The target is a metallopeptidase from an unclassified Sulfitobacter, and the sequence used here may represent just one domain of the protein.

Target sequence: MGTDAAVKRLALAFSMALPCGALADEVQDAFVEANLISVFYHELGHALIDVLGLPIMGQEDDAADTASILLINATFDDDRATEIAYYAAIAFEAESATDSPETAWDVHGAELQRFYNLVCLFYGADVEDREDFARDLGLPEERAETCQEEFELAIDSWGPVFDEMAEKRDGETFQFTEGQSGMATIVIEREVGALNTLMTLPETVTVSVVTCGEANAFYNPDDKAITICSEFEDHLLQIAPND

The starting binder was a 68-residue miniprotein with three helices: RLEEYYPYAIRFLERYLKKMFGTSDFDEDKLTVEELMRIFEEARESGLSPSSKRLFAFAIYVLAKLLQ

Modelled complex:
């Protein structure tokens, strides 16, 4: 029984009959997981600003976005960080397409700005190895020209903060307190464990995955609590490439 | 047109094909779901990282969806 042409053709034909449903499930899972991680690190940015009393020039959400991109770049290996950044960019672009034009300041434009800022900063962190990432996501060459300098400015602001928190690792200052069944609980609890090996905060921050009545994620400074709403996983499934 | 909806999926596929097969030449107007699934199976058997395989799966899925 050799590898003659008839055997190769039969094996190839059988292989090509694989169902698109399995491919769709794999893509959805990867998109949802990456965006749960991205959103959690965004809320972590709010938590850091609050518990460390960081001065923010401009909007806090912009600073939290910047923190999330810098943390993803610093804490994951290159291929994993690239995957997370890629899927997060796709989510921002998808959300910009679903915006209502009725808002006075155009929420649609805000999500598209988040898209370009993410791509620019992630590219700027490694312009030699991330040119393909930026090109694939359509970052204009003129915009790309300043991304390395923008990354350097961002890390100048956040880097000392991350370094201070990382002076003591093996803390338990992130505490996962409650979960629901589903991917969000698995992903977020895992990330909480990983953060505790990387940094220690001056205050305890709790993290939970709960039903909120809305698709959302937020940080509550009164409770020092990050909440990932279980409905947010459903939202991600709705905007993911599917069926 | 495929690139009107997900231009980065097409660019990602072209770069991957060049890396894996030494050429990124393909006619996007003649691409079939059958060819995409064959390419996906070959990528699954490759030495790519799990993250790269998942991104490639995304590109294949987007293109297959547009062809249906």
């Amino acid at each position: 029984m050799g590898t003659d042409a008839a055997v190769k053709r039969l094996a190839l034909a059988f292989s090509m009959a694989l169902p698109c449903g399995a491919l769709a499930d794999e893509v959805q899972d990867a998109f949802v997981e990456a965006n749960l991680i991205s959103v959690f690190y965004h809320e972590l940015g709010h938590a850091l600003i609050d518990v460390l009393g960081l001065p923010i020039m401009g909007q806090e959400d912009d600073a939290a976005d910047t923190a999330s991109i810098l943390l993803i770049n610093a804490t994951f290996d290159d291929d994993r960080a690239t995957e997370i950044a890629y899927y997060a960019a796709i989510a921002f672009e998808a959300e910009s397409a679903t915006d209502s034009p009725e808002t006075a300041w155009d929420v649609h434009g805000a999500e598209l700005q988040r898209f370009y800022n993410l791509v620019c900063l992630f590219y700027g962190a490694d312009v030699e190895d991330r040119e393909d990432f930026a090109r694939d996501l359509g970052l204009p060459e003129e915009r790309a020209e300043t991304c390395q300098e923008e990354f350097e400015l961002a890390i100048d602001s956040w880097g000392p903060v991350f370094d201070e928190m990382a002076e003591k690792r093996d803390g338990e200052t992130f505490q996962f307190t409650e979960g629901q069944s589903g991917m969000a609980t698995i992903v977020i609890e895992r990330e909480v464990g990983a953060l505790n090996t990387l940094m220690t905060l001056p205050e305890t921050v709790t993290v939970s995955v709960v039903t909120c009545g809305e698709a959302n994620a937020f940080y509550n400074p009164d409770d020092k609590a990050i909440t990932i709403c279980s409905e947010f996983e459903d939202h991600l499934l709705q905007i993911a490439p599917n069926d | 047109r495929l690139e009107e909806y997900y231009p980065y999926a097409i660019r990602f596929l072209e770069r991957y094909l060049k890396k894996m097969f030494g050429t990124s030449d393909f006619d996007e107007d003649k691409l079939t779901v059958e060819e995409l699934m064959r390419i996906f199976e070959e990528a699954r058997e490759s030495g790519l990282s799990p993250s790269s395989k998942r991104l490639f799966a995304f590109a294949i899925y987007v293109l297959a969806k547009l062809l249906q």

The site on the target is largely helical. It has a nonpolar stretch that includes L23, V27, Y86, Y87 and I90, acidic patches at D79/E83 and D132/D136, and a C-terminal tail running through P241 to D243. The starting binder met this surface mainly with its first and third helices.

All structures described here were computed models, and every binding outcome is a prediction drawn from them rather than a measurement. Each mutant was built on the running best and compared with it.

## Mutant 1: S52->K

The S52->K swap was predicted to improve affinity for the target by a large margin. In the binder's third helix, the short serine had only grazed target D79, whereas lysine lay against it. A long, positive side chain plausibly suited this acidic patch.

The binder also settled into a different position. Its R1 and L2 reached target I239 and P241, and its Y5 formed a hydrogen bond to the I239 backbone, while binder Y8 and M37 let go of target D136 and L23. The benefit may therefore have extended well beyond the lysine itself. This mutant became the running best.

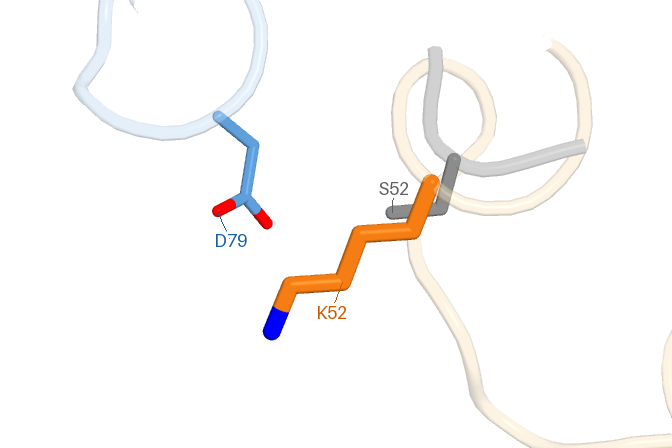
S52->K beside target D79, with the old side chain in gray, the new one in orange and target residues in blue. Here and below, any dashes link polar atoms that lie close in one sampled model; only those that persist from model to model count as bonds in the text.

## Mutant 2: L2->Y

Predicted engagement of the target waned with L2->Y. At the start of the first helix, leucine had rested against P241 and N242 in the target's tail. Tyrosine kept these contacts and added a hydrogen bond to the N242 backbone, but binder R15 and M37 lost touch with target R135 and M16. The local contacts did not explain the decline, and they showed that an extra hydrogen bond need not make a better design. L2 was kept.

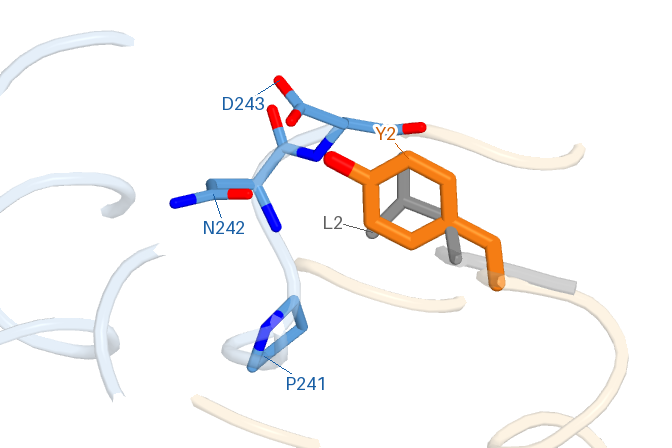
L2->Y with target P241, N242 and D243.

## Mutant 3: A57->V

The A57->V variant suffered a large loss in predicted affinity. Alanine, in the third helix, had sat at the edge of contact with target L23, E26 and V27. Valine pressed against E26, while neighboring binder F58 lost target Y86 and binder R15 lost target R135. One reading is that there was little room here, so a branched side chain disturbed the packing next door. The swap was dropped.

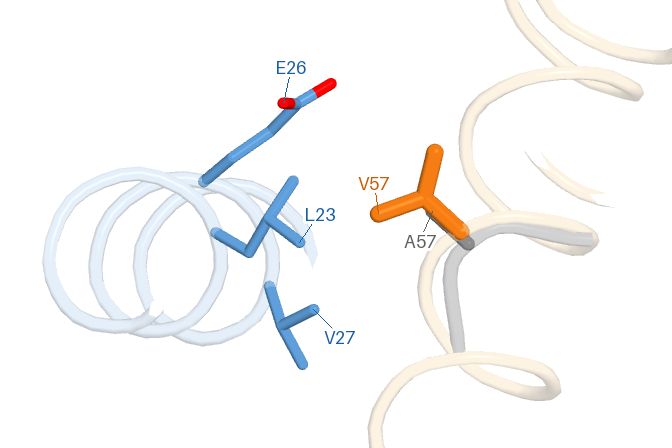
A57->V with target L23, E26 and V27.

## Mutant 4: Y5->R

If tested, Y5->R would be expected to come out behind the running best. This first-helix tyrosine had nestled against target I90, A94 and P241 and hydrogen-bonded to the I239 backbone. Arginine found no lasting partner. The binder moved on the target, and its Y8 lost a hydrogen bond to target E93. A flexible, charged side chain was probably a poor substitute for a ring on this nonpolar surface, and Y5 stayed.

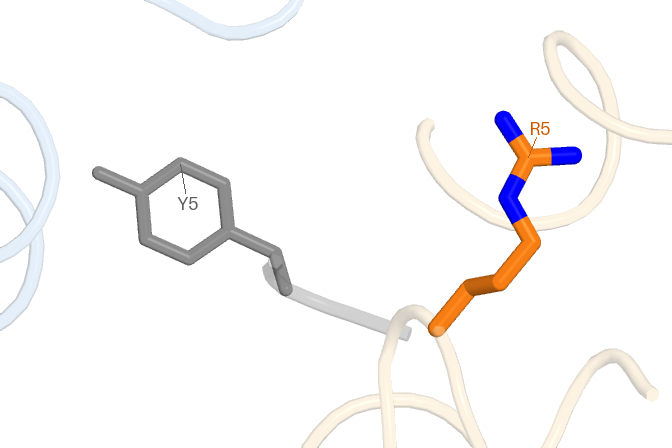
Y5->R, with the old binder superimposed on the new pose and no target residue near enough to draw.

## Mutant 5: R15->D

R15->D left predicted affinity about as it was. Arginine, farther along the first helix, had formed salt bridges with target D132 and D136 while sitting near the positive R135. Aspartate reversed the arrangement, pairing with R135 and facing the two acids. Because this patch carries both charges, either side chain may have gained an attraction at the price of a repulsion. The running best retained R15.

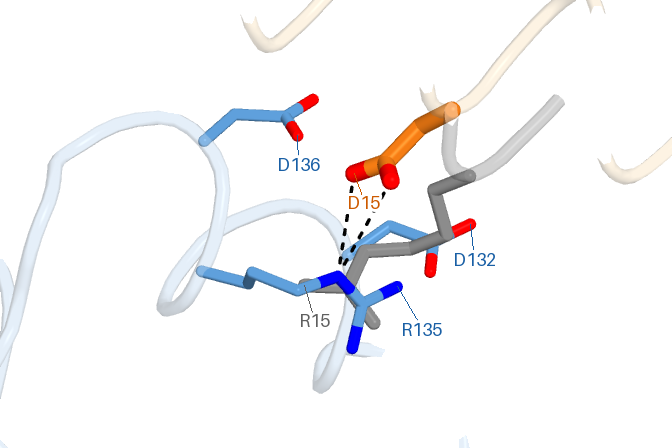
R15->D with target D132, R135 and D136.

## Mutant 6: V62->I

Computed engagement of the target fell sharply with V62->I. Valine, in the third helix, had only brushed target P241. Isoleucine made fuller contact with it, and binder F12 gained a contact with target Y86. These additions did not account for the result, although the larger side chain may have crowded the target's tail. V62 remained.

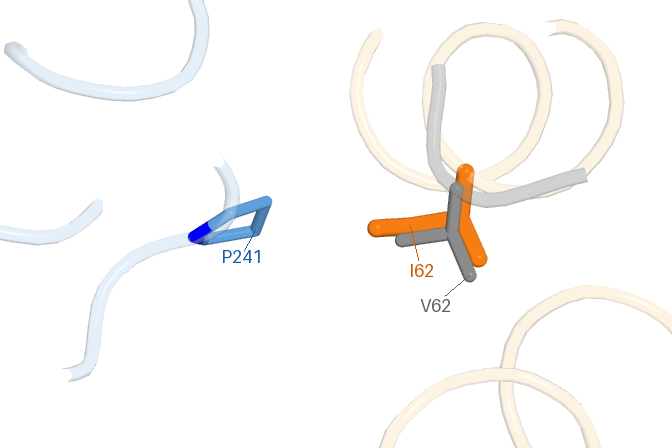
V62->I with target P241.

## Mutant 7: E4->I

The E4->I variant brought a gain in predicted affinity. Glutamate, early in the first helix, had hardly reached target A94 and A97, whereas isoleucine sat against both. Alanines offer a charged group nothing to pair with, so a hydrophobic side chain was likely the better cover for them. Elsewhere, binder R15 moved off target R135 and closer against D136, and binder R1 lost target I239. The new running best carried S52->K and E4->I.

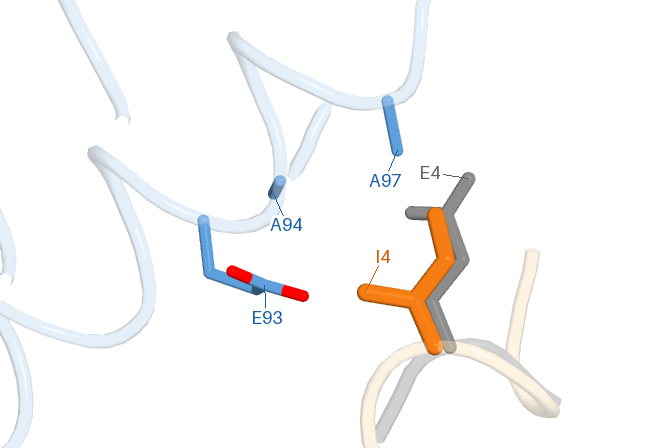
E4->I with target E93, A94 and A97.

## Mutant 8: F58->L

The models placed F58->L behind the running best. From the third helix, phenylalanine had spanned target V27, Y86, Y87, I90 and P241 at the heart of the site. Leucine reached only Y87 and P241. The first helix was affected too, as binder Y5 lost target A94 and its bond to the I239 backbone, and binder Y8 lost target I90. Being hydrophobic was apparently not enough where a broad ring had filled the space. F58 was kept.

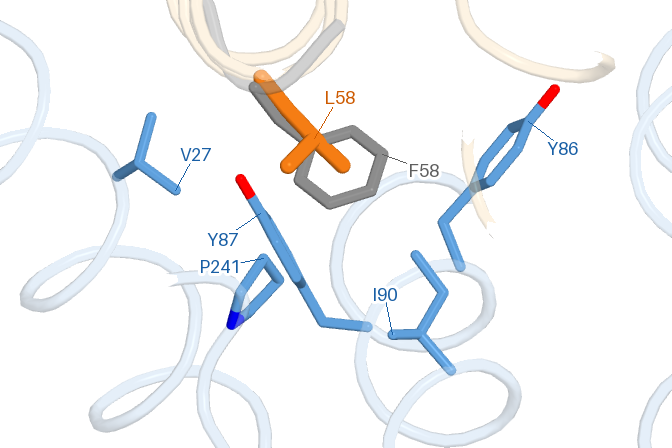
F58->L with target V27, Y86, Y87, I90 and P241.

## Mutant 9: R1->N + R15->H

Together, R1->N + R15->H improved predicted affinity for the target. At the binder's N-terminus, arginine had made only glancing contact with target N242. Asparagine hydrogen-bonded to the backbone of I239, A240 and N242, including a link between the two main chains at N242. At position 15, histidine stayed against target D132 and D136, with hydrogen bonds replacing the salt bridges. Binder Y5 also gained target F31.

A compact polar residue seemed well suited to the exposed backbone of the tail, but neither swap was tried alone, so the credit could not be assigned. Both joined the running best.

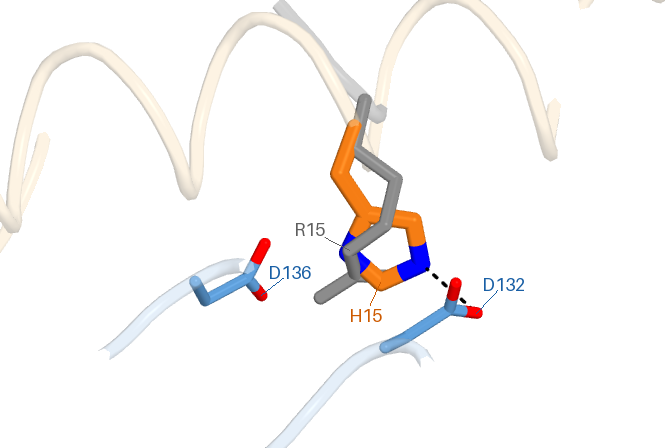
R15->H with target D132 and D136.

## Mutant 10: L2->S

Modeled engagement of the target weakened with L2->S. Serine scarcely reached target P241 and N242, which leucine had covered, and binder Y5 lost its contact with target A240. Since the larger tyrosine had also fared worse, this position appeared to prefer a medium-sized nonpolar side chain. Leucine was retained.

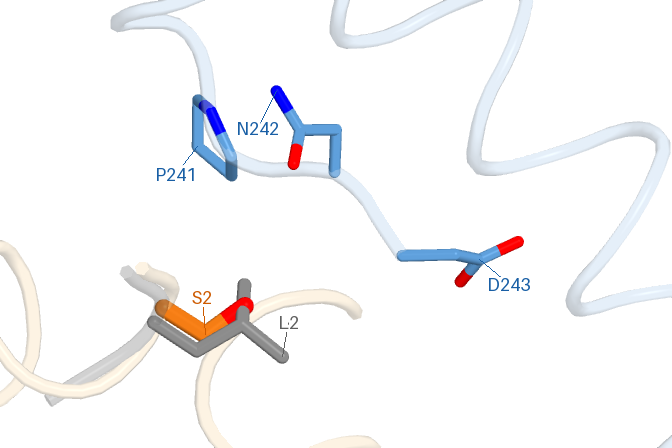
L2->S with target P241, N242 and D243.

## Mutant 11: Y5->R

Tried on the updated running best, Y5->R gave a large loss in predicted affinity. Tyrosine by now touched target F31, I90, A94, A240 and P241, besides bonding to the I239 backbone. Arginine lay against only A94 and A97, and binder N1 lost hydrogen bonds to the backbone of I239, A240 and N242. The ring seemed to help hold the binder's N-terminus against the target's tail, which could explain why removing it cost more than before. The swap was discarded.

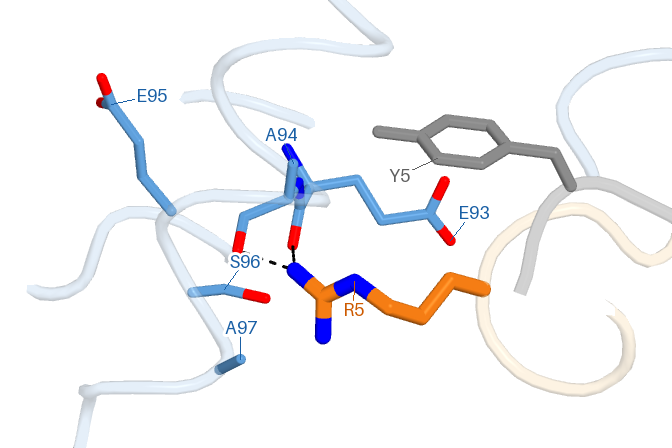
Y5->R, with the old binder superimposed on the new pose, near target E93, A94, E95, S96 and A97.

## Mutant 12: E45->A

E45->A would be expected to test level with the running best. Position 45 lay in the second helix, where neither glutamate nor alanine had any persistent contact with the target. Removing the charge presumably changed little that the target could sense, and the swap was not carried forward.

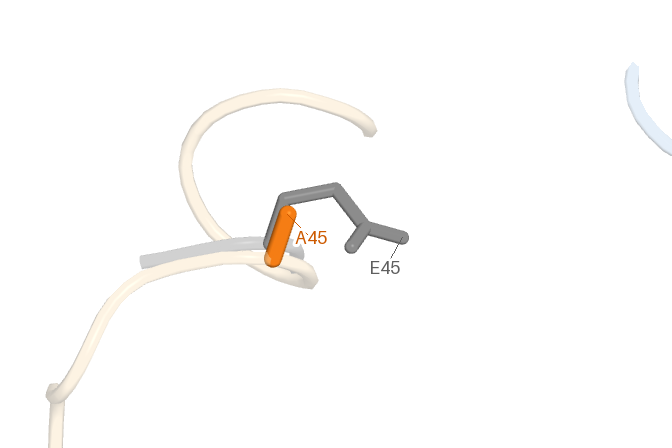
E45->A, with no target residue near enough to draw.

## Mutant 13: Y8->Q + R11->E

The pair Y8->Q + R11->E greatly weakened predicted affinity. In the first helix, tyrosine had sat among target I90, E93, F115 and L137, with a backbone-mediated hydrogen bond to Y86. Glutamine offered only a hydrogen bond to E93. Arginine at position 11 had bonded to the backbone of target D136, whereas glutamate lost that bond and put a negative charge beside the aspartate.

The binder changed position, and its I4 left target A97. Both lost packing and charge repulsion were plausible causes, and this mutant could not separate them. Neither swap was kept.

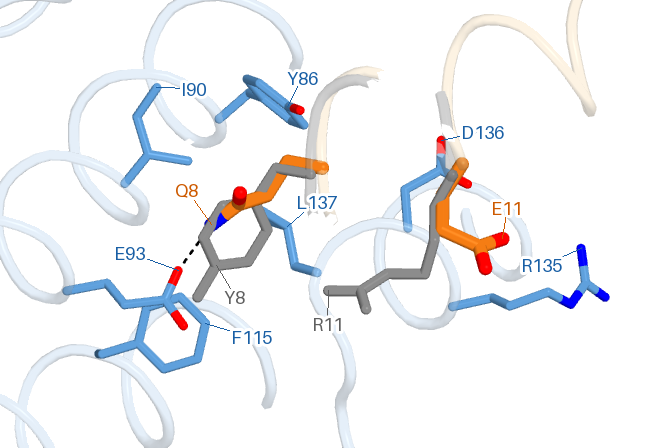
Y8->Q + R11->E with target Y86, I90, E93, F115, R135, D136 and L137.

## Mutant 14: Y5->F

Predicted engagement of the target persisted essentially unchanged with Y5->F. Phenylalanine gave up the hydrogen bond to the target's I239 backbone and the contact with F31, and binder I4 lost target A94. The ring nevertheless stayed against I90, A94, A240 and P241. Alongside the arginine results, this suggested that the aromatic ring mattered more than the hydroxyl. The running best kept tyrosine.

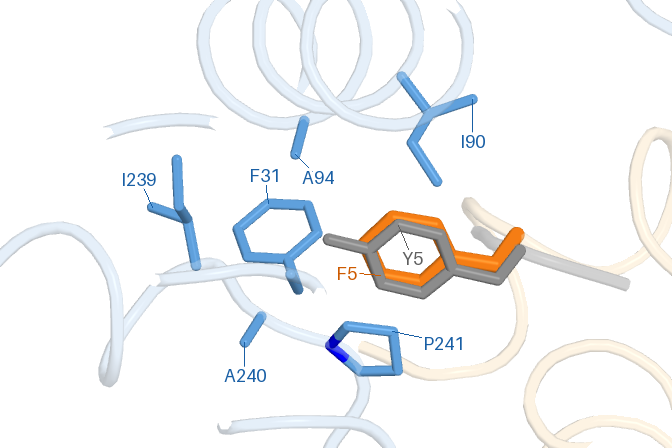
Y5->F with target F31, I90, A94, I239, A240 and P241.

## Mutant 15: Y6->R

The Y6->R variant showed parity in predicted affinity. Although it was next to Y5 in the first helix, position 6 made no sustained target contact with either side chain. Binder N1 picked up a hydrogen bond to the backbone of target Q238, without evident benefit. The same substitution that had been costly at position 5 was tolerated here, probably because this side chain lay outside the interface. It was not adopted.

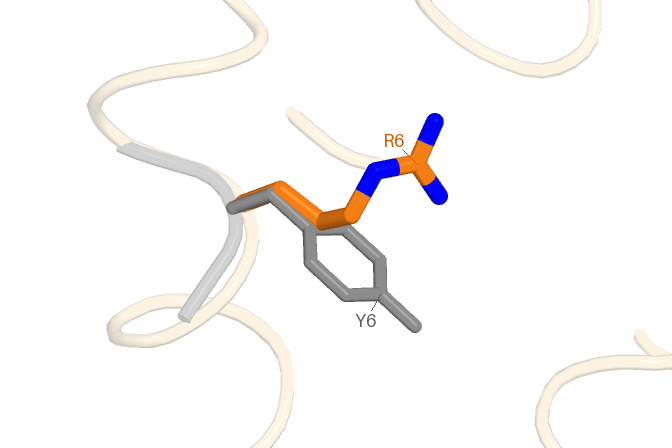
Y6->R, with no target residue near enough to draw.

## Mutant 16: Y61->K

If tested, Y61->K would be expected to fall far behind the running best. This third-helix tyrosine had bridged target L23, A24 and V27 on one side and P241 on the other. Lysine still reached the helical residues but exchanged P241 for N242, and binder N1 lost hydrogen bonds to the backbone of I239, A240 and N242. A slender, charged chain probably could not brace the tail or cover the nonpolar surface as the ring had. Y61 stayed.

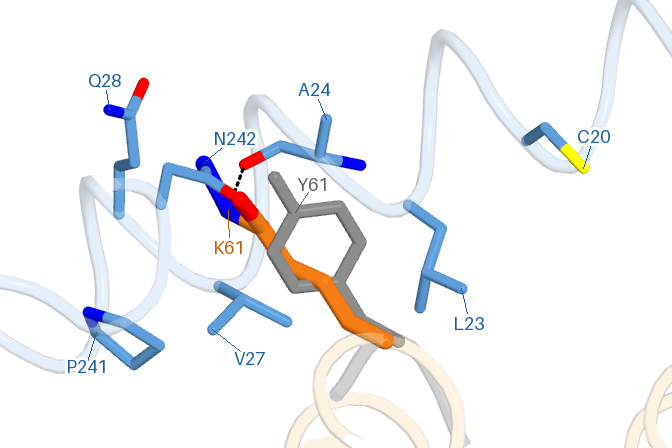
Y61->K with target C20, L23, A24, V27, Q28, P241 and N242.

## Mutant 17: K18->R + F21->Y

K18->R + F21->Y made no appreciable difference to predicted affinity. Both positions lay late in the first helix and had no regular contact with the target before or after. The swaps were also conservative, preserving a positive charge and an aromatic ring. Neither was carried forward.

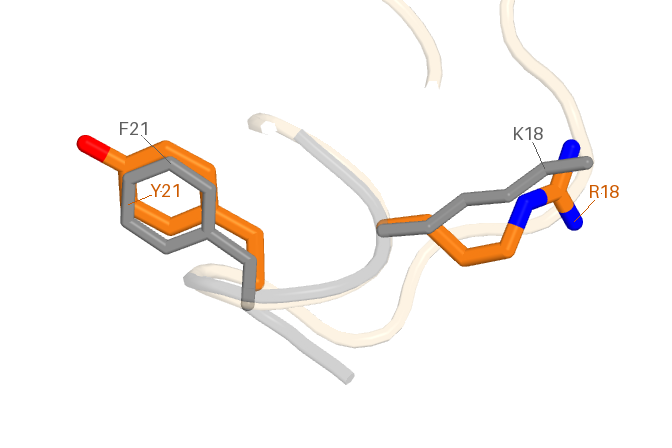
K18->R + F21->Y, with no target residue near enough to draw.

## Mutant 18: R44->E

Computed engagement of the target held steady with R44->E. Arginine in the second helix had formed a salt bridge with target E26, and glutamate replaced it with a pairing of two negative charges. The contacts alone would have suggested a penalty. The pair may have been exposed enough for water to screen it, and R44 was left in place.

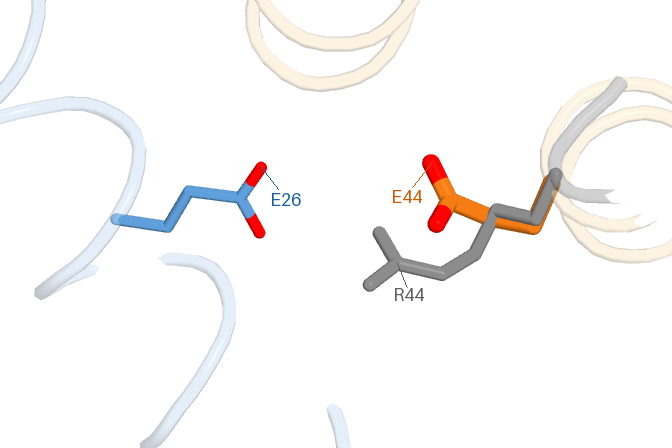
R44->E with target E26.

## The resulting design

The overall best was mutant 9, which carried R1->N + E4->I + R15->H + S52->K. It was predicted to bind far better than the starting design, and its interface was modeled with confidence.

Final sequence: NLEIYYPYAIRFLEHYLKKMFGTSDFDEDKLTVEELMRIFEEARESGLSPSKKRLFAFAIYVLAKLLQ

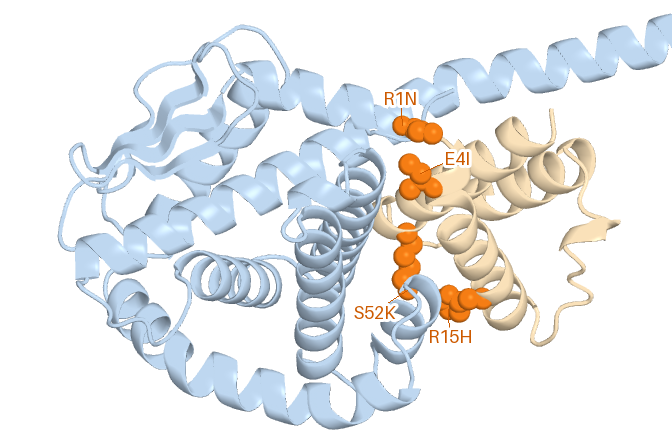
The final complex, with the target in pale blue, the binder in pale orange and side chains that differ from the start shown as orange spheres.

## What this target wants

The predictions favored an aromatic core on the binder's first and third helices. Position 5 needed a ring, either tyrosine or phenylalanine, against target I90, A94 and P241. F58 and Y61 linked the target's nonpolar helical surface to its tail. Y8 and R11 were best kept, though they were only tested together. Around this core, the models preferred leucine at position 2 beside target P241 and isoleucine at position 4 over target A94 and A97.

Among the polar positions, the predictions favored lysine at 52, which formed a salt bridge with target D79 in the final model. They also favored N1 and H15 as a pair, hydrogen-bonding to the tail's backbone and to D132/D136 respectively. Binder S49, S51, R54 and L55 contacted the region from target D79 to Y87 but were never varied.

The changes to avoid, according to the models, were charged residues in place of the rings at 5 and 61, a smaller side chain at 58, and extra bulk at A57 or V62. Charge reversals at 15 and 44 made little predicted difference, as did the swaps away from the interface at 6, 18, 21 and 45.